The target is a bacterial transcription regulator, a PadR N-terminal domain-containing protein.

Target sequence: MKIENTKAQMRKGVLEYCILSILKDGEAYTSDILKTLKDAKMLVVEGTIYPLLTRLKNAGLLSYRWEESSSGPPRKYYELTETGRLFLKELNSTWSDLQKAVNIVTTTTPKK

Starting nanobody, numbered sequentially along its chain: QVQLVESGGGLVQPGGSLRLSCAASGFTISDYLMTWVRQAPGKGPEWIATISTKGEIAYDDSTKGRFTISRDNAKNTLYLQMTSLKPEDTALYYCAKIPLFISLYDEDDPGYRGPGTQVTVSS

Structure prediction before any mutation:
């Protein structure tokens, strides 16, 4: 496996978790999701994020509706489904457990 | 090895009730998020009820109050109790395991799902 493929797989799973977490507090346009990721230094372009949003919708984790715009074309407005909220709760627990385990192994030094 | 098998479908009149079963083998259902999905011909899938590893439940608004998901861990079986059935509930109903980090799976591999059981609501 090439290093670029490995980085892409790791980033994709993390991006899924981030997107669902952004939506937990309310609905968001794709542009809001991209802005939040950019502000956190996780730059993702629209060509990457739209396929992932579609994948999450097709899995039943989020839904969207079109919202009319006074000054442009209609925009997709995403929200978590109730299944998506349960899924995110499990992801939070799994991520927390993994993060703690990795931190213990990689940063803890045995004492004398 | 891993298998999900649904049963309990059939023909029922409007206003009627059915109880669907989903027997799992090769894995323990309480270790995963489990969901009931339905699909009518020519339509996309509709996620209708989900139960978490801790027993927390979510329902889609269209069936909320009429359908009840439950599981029996001793029998490794998932259930869907349907009441007040309507013609628009006619569909193939199947159960599925929802893998965490779903974006890492191929779209052609929808996870572990059964072949489904047909529910037809008609006079």
């Amino acid at each position: 496996m090439k290093i670029e493929n490995t980085k892409a797989q790791m980033r994709k799973g993390v991006l899924e978790y981030c997107i669902l977490s952004i939506l937990k507090d309310g609905e968001a346009y794709t542009s809001d999701i991209l802005k939040t990721l950019k502000d956190a230094k996780m730059l993702v372009v629209e060509g990457t994020i739209y396929p992932l949003l579609t994948r999450l919708k097709n899995a039943g984790l989020l839904s969207y509706r079109w919202e009319e715009s006074s000054s442009g074309p209609p925009r997709k407005y995403y929200e978590l489904t109730e299944t998506g909220r349960l899924f995110l709760k499990e992801l939070n627990s799994t991520w927390s457990d993994l993060q703690k385990a990795v931190n213990i192994v990689t940063t803890t030094t045995p004492k004398k | 090895q891993v298998q999900l098998v649904e049963s309990g479908g059939g023909l029922v009149q409007p206003g009627g009730s059915l109880r669907l079963s989903c027997a799992a083998s090769g894995f323990t259902i309480s270790d995963y998020l489990m969901t009931w999905v339905r699909q009518a011909p020519g339509k996309g899938p509709e996620w209708i009820a989900t139960i978490s590893t801790k027993g927390e439940i979510a329902y889609d608004d269209s069936t909320k109050g009429r359908f009840t998901i439950s599981r029996d861990n001793a029998k490794n079986t998932l259930y869907l109790q349907m009441t007040s059935l309507k013609p628009e509930d006619t569909a193939l109903y199947y159960c599925a395991k929802i893998p965490l980090f779903i974006s890492l799976y191929d779209e052609d591999d929808p996870g572990y799902r059964g072949p489904g059981t047909q529910v037809t609501v008609s006079s």

All structures here are computed, so every effect on binding is a prediction rather than a measurement.

The first design swaps E to Q at position 56 in the binder's CDR2, where the glutamate forms a salt bridge with target K89. In the prediction, this swap seems not to matter for binding. Q56 only grazes target L86 and K89, suggesting that the salt bridge contributes little. The starting nanobody remains the reference, the best design so far, on which each new one is built.

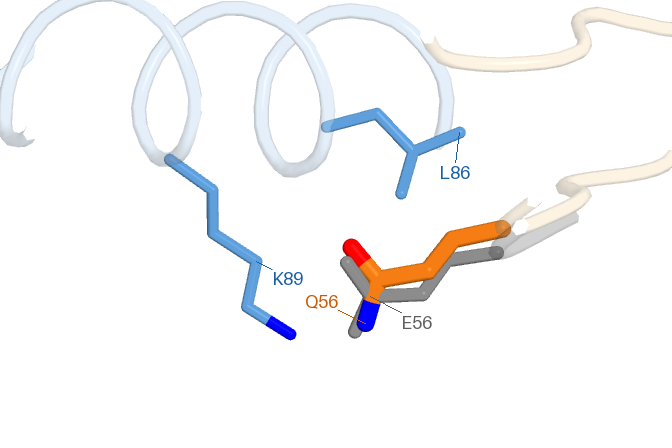
E to Q at position 56, with the old side chain in gray, the new one in orange, and target L86 and K89 in blue. Dashes in these pictures mark polar contacts in a single prediction; some don't hold up in repeat predictions, and the text doesn't count them.

The next design combines E to H at position 56 with three CDR3 swaps: F to Y at 101, I to Q at 102 and S to K at 103. The original CDR3 residues all hydrogen-bond through their backbones to target E16, and between them touch target K12, G13, R55, A59 and L91. The variant's predicted affinity decreases sharply. It finds no reliable placement on the target, so contacts cannot show which swap is responsible.

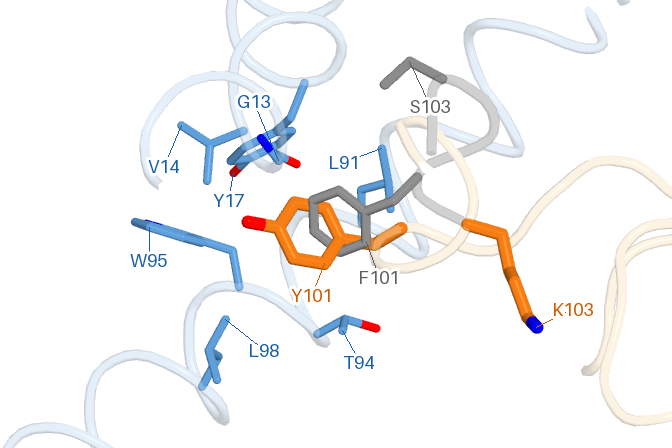
F to Y at position 101 and S to K at 103, with target residues including G13, Y17, L91 and W95.

Serine 103 lies against target K12 and E16 and hydrogen-bonds to both. Introduce S to Y at position 103 and what you get is no real shift in predicted binding. The tyrosine rests on target K12 and G13 without those bonds, while binder L100 loses packing and binder I102 gains some against target E16 and R55. Gains and losses may roughly cancel.

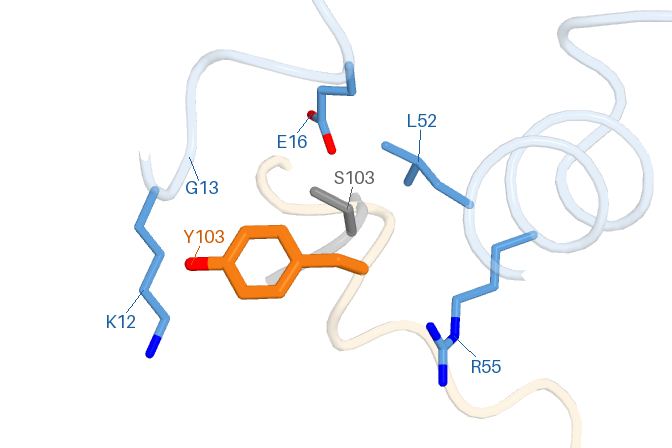
S to Y at position 103, with target K12, G13, E16, L52 and R55.

Another CDR3 design swaps L to I at position 100, F to R at 101, I to T at 102 and Y to N at 105. The leucine sits against target F87, E90, L91 and T94, and the other three make backbone hydrogen bonds to target E16 or R55. As a result of these swaps, predicted affinity is neither appreciably gained nor lost. Yet I100 and R101 merely brush the target, and T102 and N105 keep no lasting contact. The contacts do not explain this tolerance.

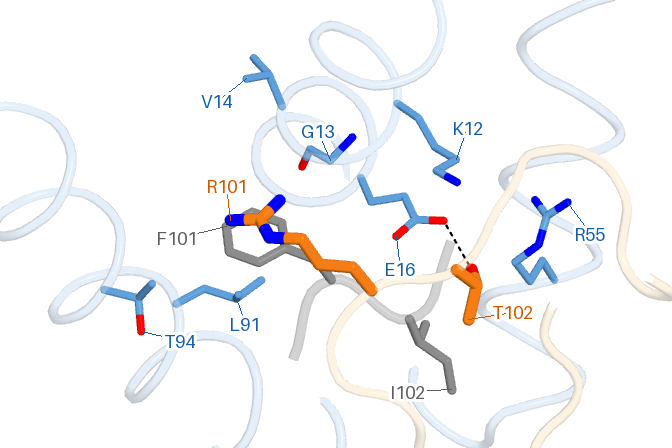
F to R at position 101 and I to T at 102, with target residues including G13, E16, R55 and L91.

In CDR2, E to M at position 56 is paired with A to H at 58. The glutamate meets target K89, and the alanine fits against target E82 and L86. In the model, the pair seems to hurt binding badly, and no dependable complex emerges. Since position 56 tolerates losing its charge to glutamine, crowding by histidine is a plausible cause, though neither swap is tested alone.

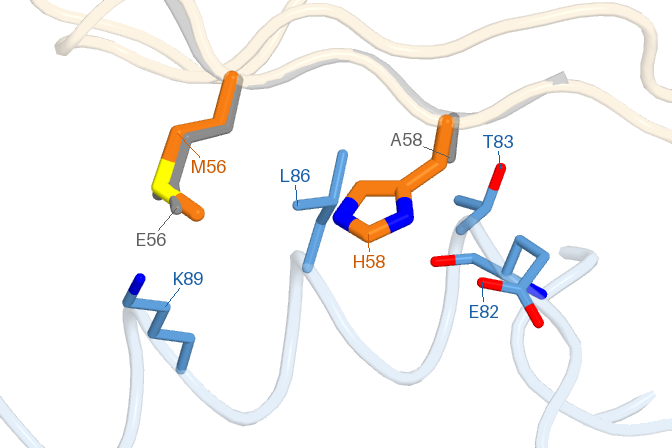
A to H at position 58 and E to M at 56, laid onto the reference pose beside target E82, T83, L86 and K89.

The following design swaps S to D at position 52 in CDR2, along with P to V at 99, S to Y at 103 and E to D at 107 in CDR3. Binder S52 skims target L86 and E90, P99 skims target F87, S103 bonds to target K12 and E16, and E107 leans on target R55. This variant's computed affinity falls steeply, and its position on the target is uncertain. An aspartate near target E90 could be repelled, but that is conjecture.

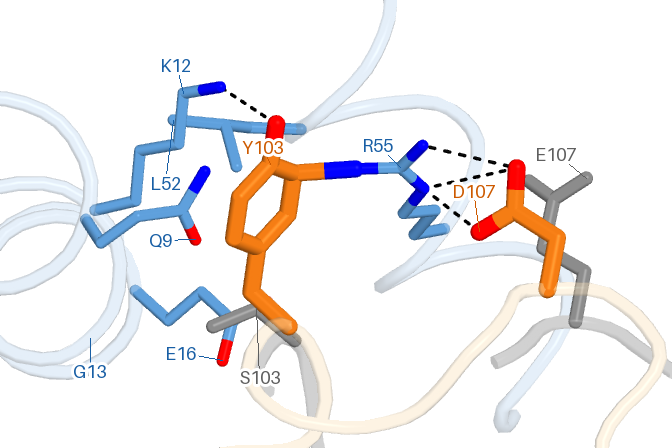
S to Y at position 103 and E to D at 107, with target residues including K12, E16 and R55.

Aspartate 109 in CDR3 has no persistent contact with the target. Introduce D to S at position 109 and you get an improvement in predicted binding. The serine makes no lasting contact either. Elsewhere, binder S52 settles against target E90, and binder S103 loses its bond to the backbone of target K12. The benefit is probably indirect, perhaps through loop shape or charge. This design becomes the reference, and S109 is carried forward.

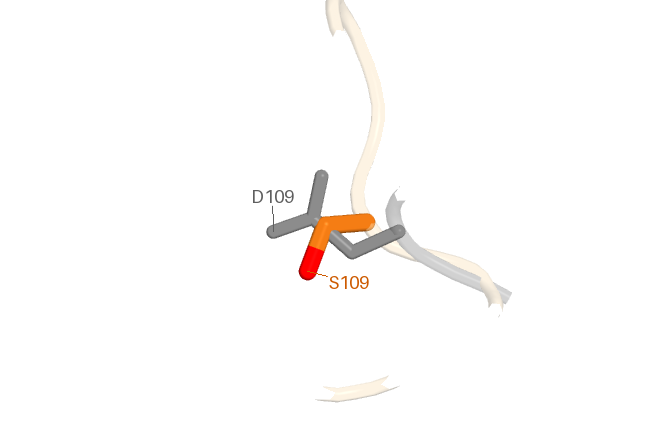
D to S at position 109, with no target residue near enough to draw.

Next comes T to S at position 53 in CDR2, where threonine both packs against and hydrogen-bonds to target E90. As a result of the swap, predicted affinity is lost. Serine bonds to target E90 through side chain and backbone, but the packing disappears, so threonine's methyl group may be useful in this setting.

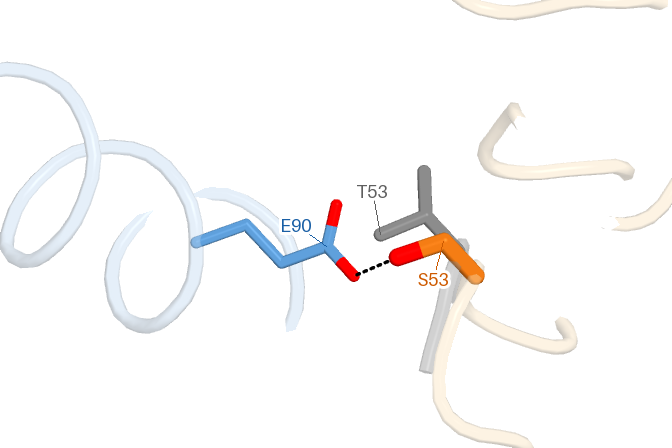
T to S at position 53, with target E90.

Two neighboring CDR3 residues, neither in regular contact with the target, change together: P to L at position 110 and G to V at 111. The swaps seem to hurt modeled binding greatly. L110 only grazes target N58 and A59, V111 makes no stable contact, and binder L100 and E107 lose packing. Proline restricts a backbone and glycine frees it, so replacing both may disturb how this version of the loop sits.

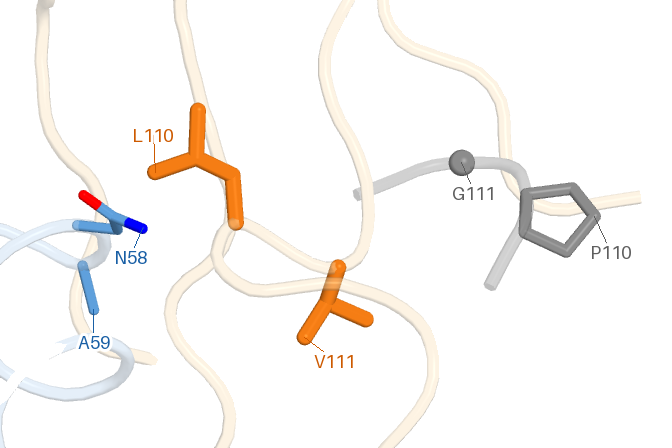
P to L at position 110 and G to V at 111, with the old binder laid onto the new pose near target N58 and A59.

The next design swaps L to V at position 100 and F to I at 101. In the reference, these residues together cover target G13, F87, E90, L91, T94 and W95, and F101 bonds to target E16. The variant's predicted affinity decreases. Both replacements make only glancing contact, although binder I102 picks up packing. The smaller, beta-branched side chains probably fill this largely hydrophobic helical surface less well.

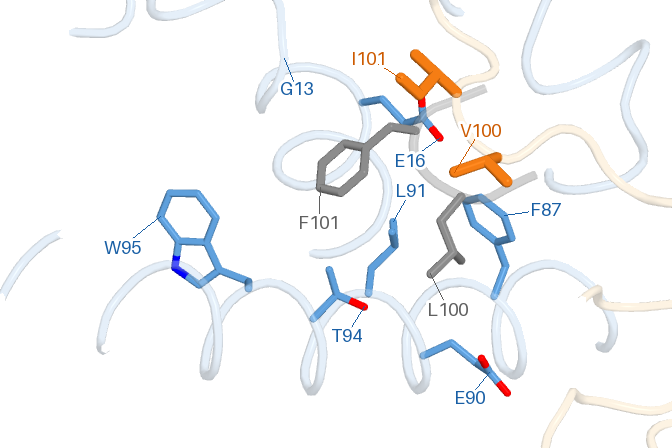
L to V at position 100 and F to I at 101, with target residues including E16, F87, L91 and W95.

Introduce P to L at position 110 alone, replacing a proline with no steady partner on the target, and the result is a decline in predicted binding. The leucine finds no partner either, and binder S52 loses its packing against target E90. The loop may be giving up rigidity for nothing in return. The decline is milder than with V111 included, which suggests that valine adds a cost in this background.

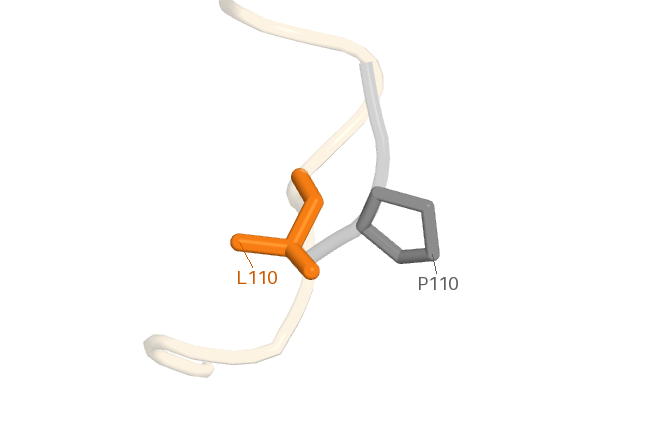
P to L at position 110, with no target residue within drawing range.

A more scattered design swaps T to A at position 35 in CDR1, Y to D at 59 in CDR2, and I to L at 98 and E to R at 107 in CDR3. The first two original residues lightly touch target T83 and E82, respectively. Binder I98 rests on target F87, and E107 forms a salt bridge with target R55. As a result of these swaps, much predicted affinity is lost. L98 still reaches target F87, but A35 and R107 disengage and binder L100 loses packing. Repulsion between R107 and target R55 is one possible contributor.

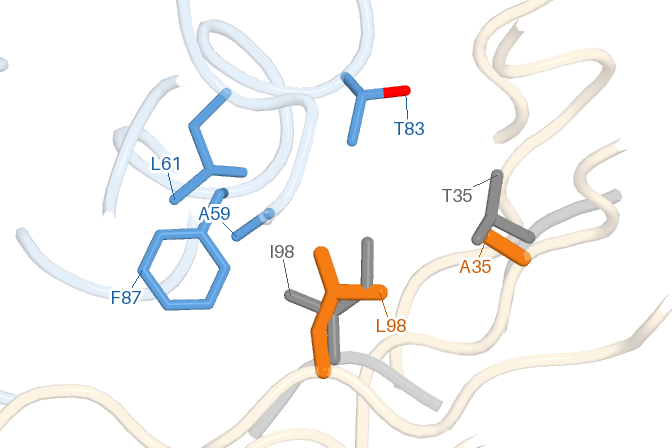
I to L at position 98 and T to A at 35, with target A59, L61, T83 and F87.

A single swap, L to R at position 100, replaces the leucine lying against target F87, E90, L91 and T94. It seems to hurt predicted binding severely. Arginine only skims this patch, and binder F101 and Y105 lose their backbone bonds to target E16 and R55, respectively. With the rest of the loop's sequence unchanged, a charged side chain appears to be a poor substitute for leucine's nonpolar packing.

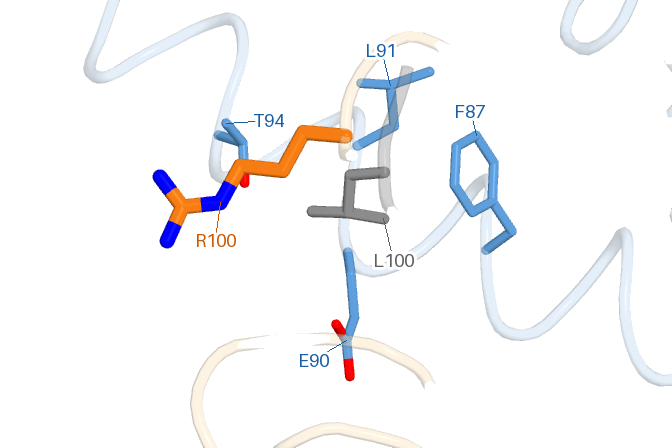
L to R at position 100, with target F87, E90, L91 and T94.

The next design combines T to S at position 53, I to Y at 98, L to R at 100 and P to L at 110. In the reference, T53 bonds to target E90, I98 touches target F87, L100 lies along the same target helix, and P110 has no steady partner. This variant's predicted affinity increases, and it becomes the reference with all four swaps kept.

Y98 hydrogen-bonds to the backbone of target A59 and packs against target A59, L61, T83 and F87. L110 now reaches target R55, A59, L61 and F87, the backbone of R100 bonds to target T94, and S53 bonds to target E90. Three of these swaps are unfavorable alone, so their effects evidently depend on context. Tyrosine may reseat CDR3 in a way that suits the others, but no design isolates it.

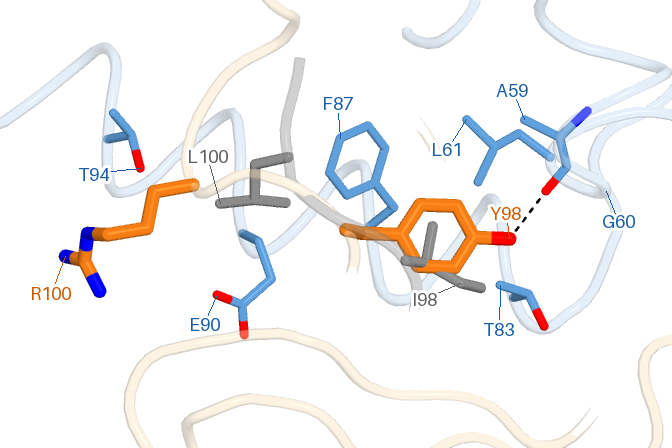
I to Y at position 98 and L to R at 100, with target residues including A59, L61, T83, F87 and T94.

Within CDR3, another design swaps Y to W at position 98, I to Y at 102, Y to K at 105 and D to W at 108. Binder Y98 holds the contacts just described, I102 now nestles among target G13, E16, F87 and L91, Y105 touches target M1, and D108 has no regular contact. Introduce these swaps and you get a large decline in predicted binding. W98 keeps much of the packing but lacks the bond to target A59, and the other new residues make no lasting contact. Losing both the tyrosine hydroxyl and the isoleucine's fit could account for this.

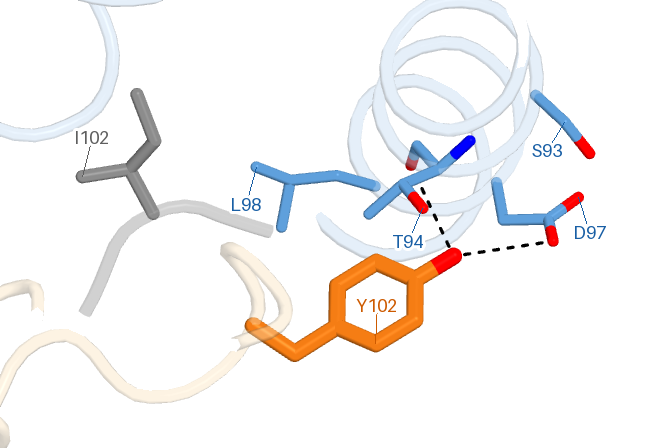
I to Y at position 102, with the old binder laid onto the new pose near target S93, T94, D97 and L98.

Also in CDR3, L to D at position 104 is paired with G to V at 111. The leucine lies against target M10, while the glycine has no stable contact. As a result of the pair, predicted affinity is gained, and both swaps enter the reference. D104 just brushes target Q9, and V111 target A59. Binder E56 gains packing against target L86, and binder L110 loses it against target L61. These small changes do not explain the gain, and neither swap can be credited alone.

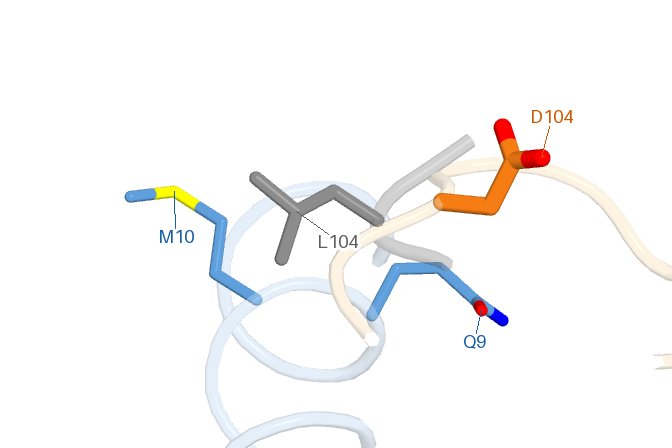
L to D at position 104, with target Q9 and M10.

This design is the best overall. It carries S53, Y98, R100, D104, S109, L110 and V111, has a confidently modeled interface, and is predicted to bind far better than the starting nanobody.

Final sequence: QVQLVESGGGLVQPGGSLRLSCAASGFTISDYLMTWVRQAPGKGPEWIATISSKGEIAYDDSTKGRFTISRDNAKNTLYLQMTSLKPEDTALYYCAKYPRFISDYDEDSLVYRGPGTQVTVSS

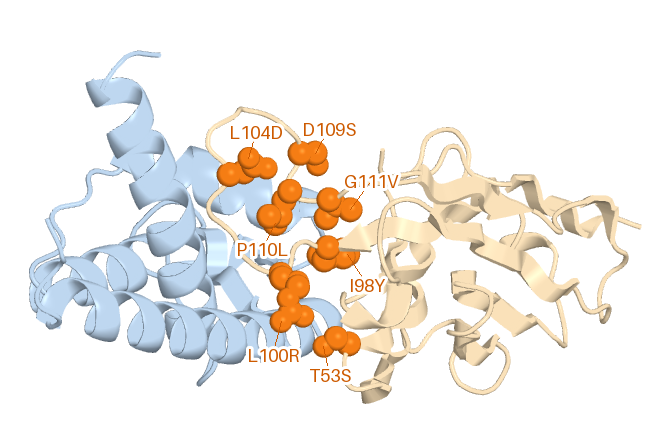
The whole final complex, with the target in pale blue, the binder in pale orange, and side chains that differ from the start as orange spheres.

Against this target, the predictions favor nonpolar coverage of the surface around A59, L86, F87 and L91, edged with hydrogen bonds. Outside CDR3, binder L33 and framework W47 supply hydrophobic packing, while small hydroxyl-bearing residues at 50 and 53 bond to target T83 and E90. Within CDR3, the favored arrangement has tyrosine at 98 for both packing and a hydrogen bond, proline at 99 against target F87, an aromatic ring at 101 against target T94 and W95, and aliphatic side chains at 102 and 110. Serine is preferred to aspartate at 109, D104 and V111 are favored as a pair, and the charge at 56 appears dispensable.

The predictions disfavor shrinking binder positions 100 and 101 together. Less certainly, because the swaps come in groups, they argue against bulk at 58, a positive charge at 107, and larger rings at 98 and 102. They also disfavor introducing S53, R100 or L110 singly, and favor these residues only as a set with Y98.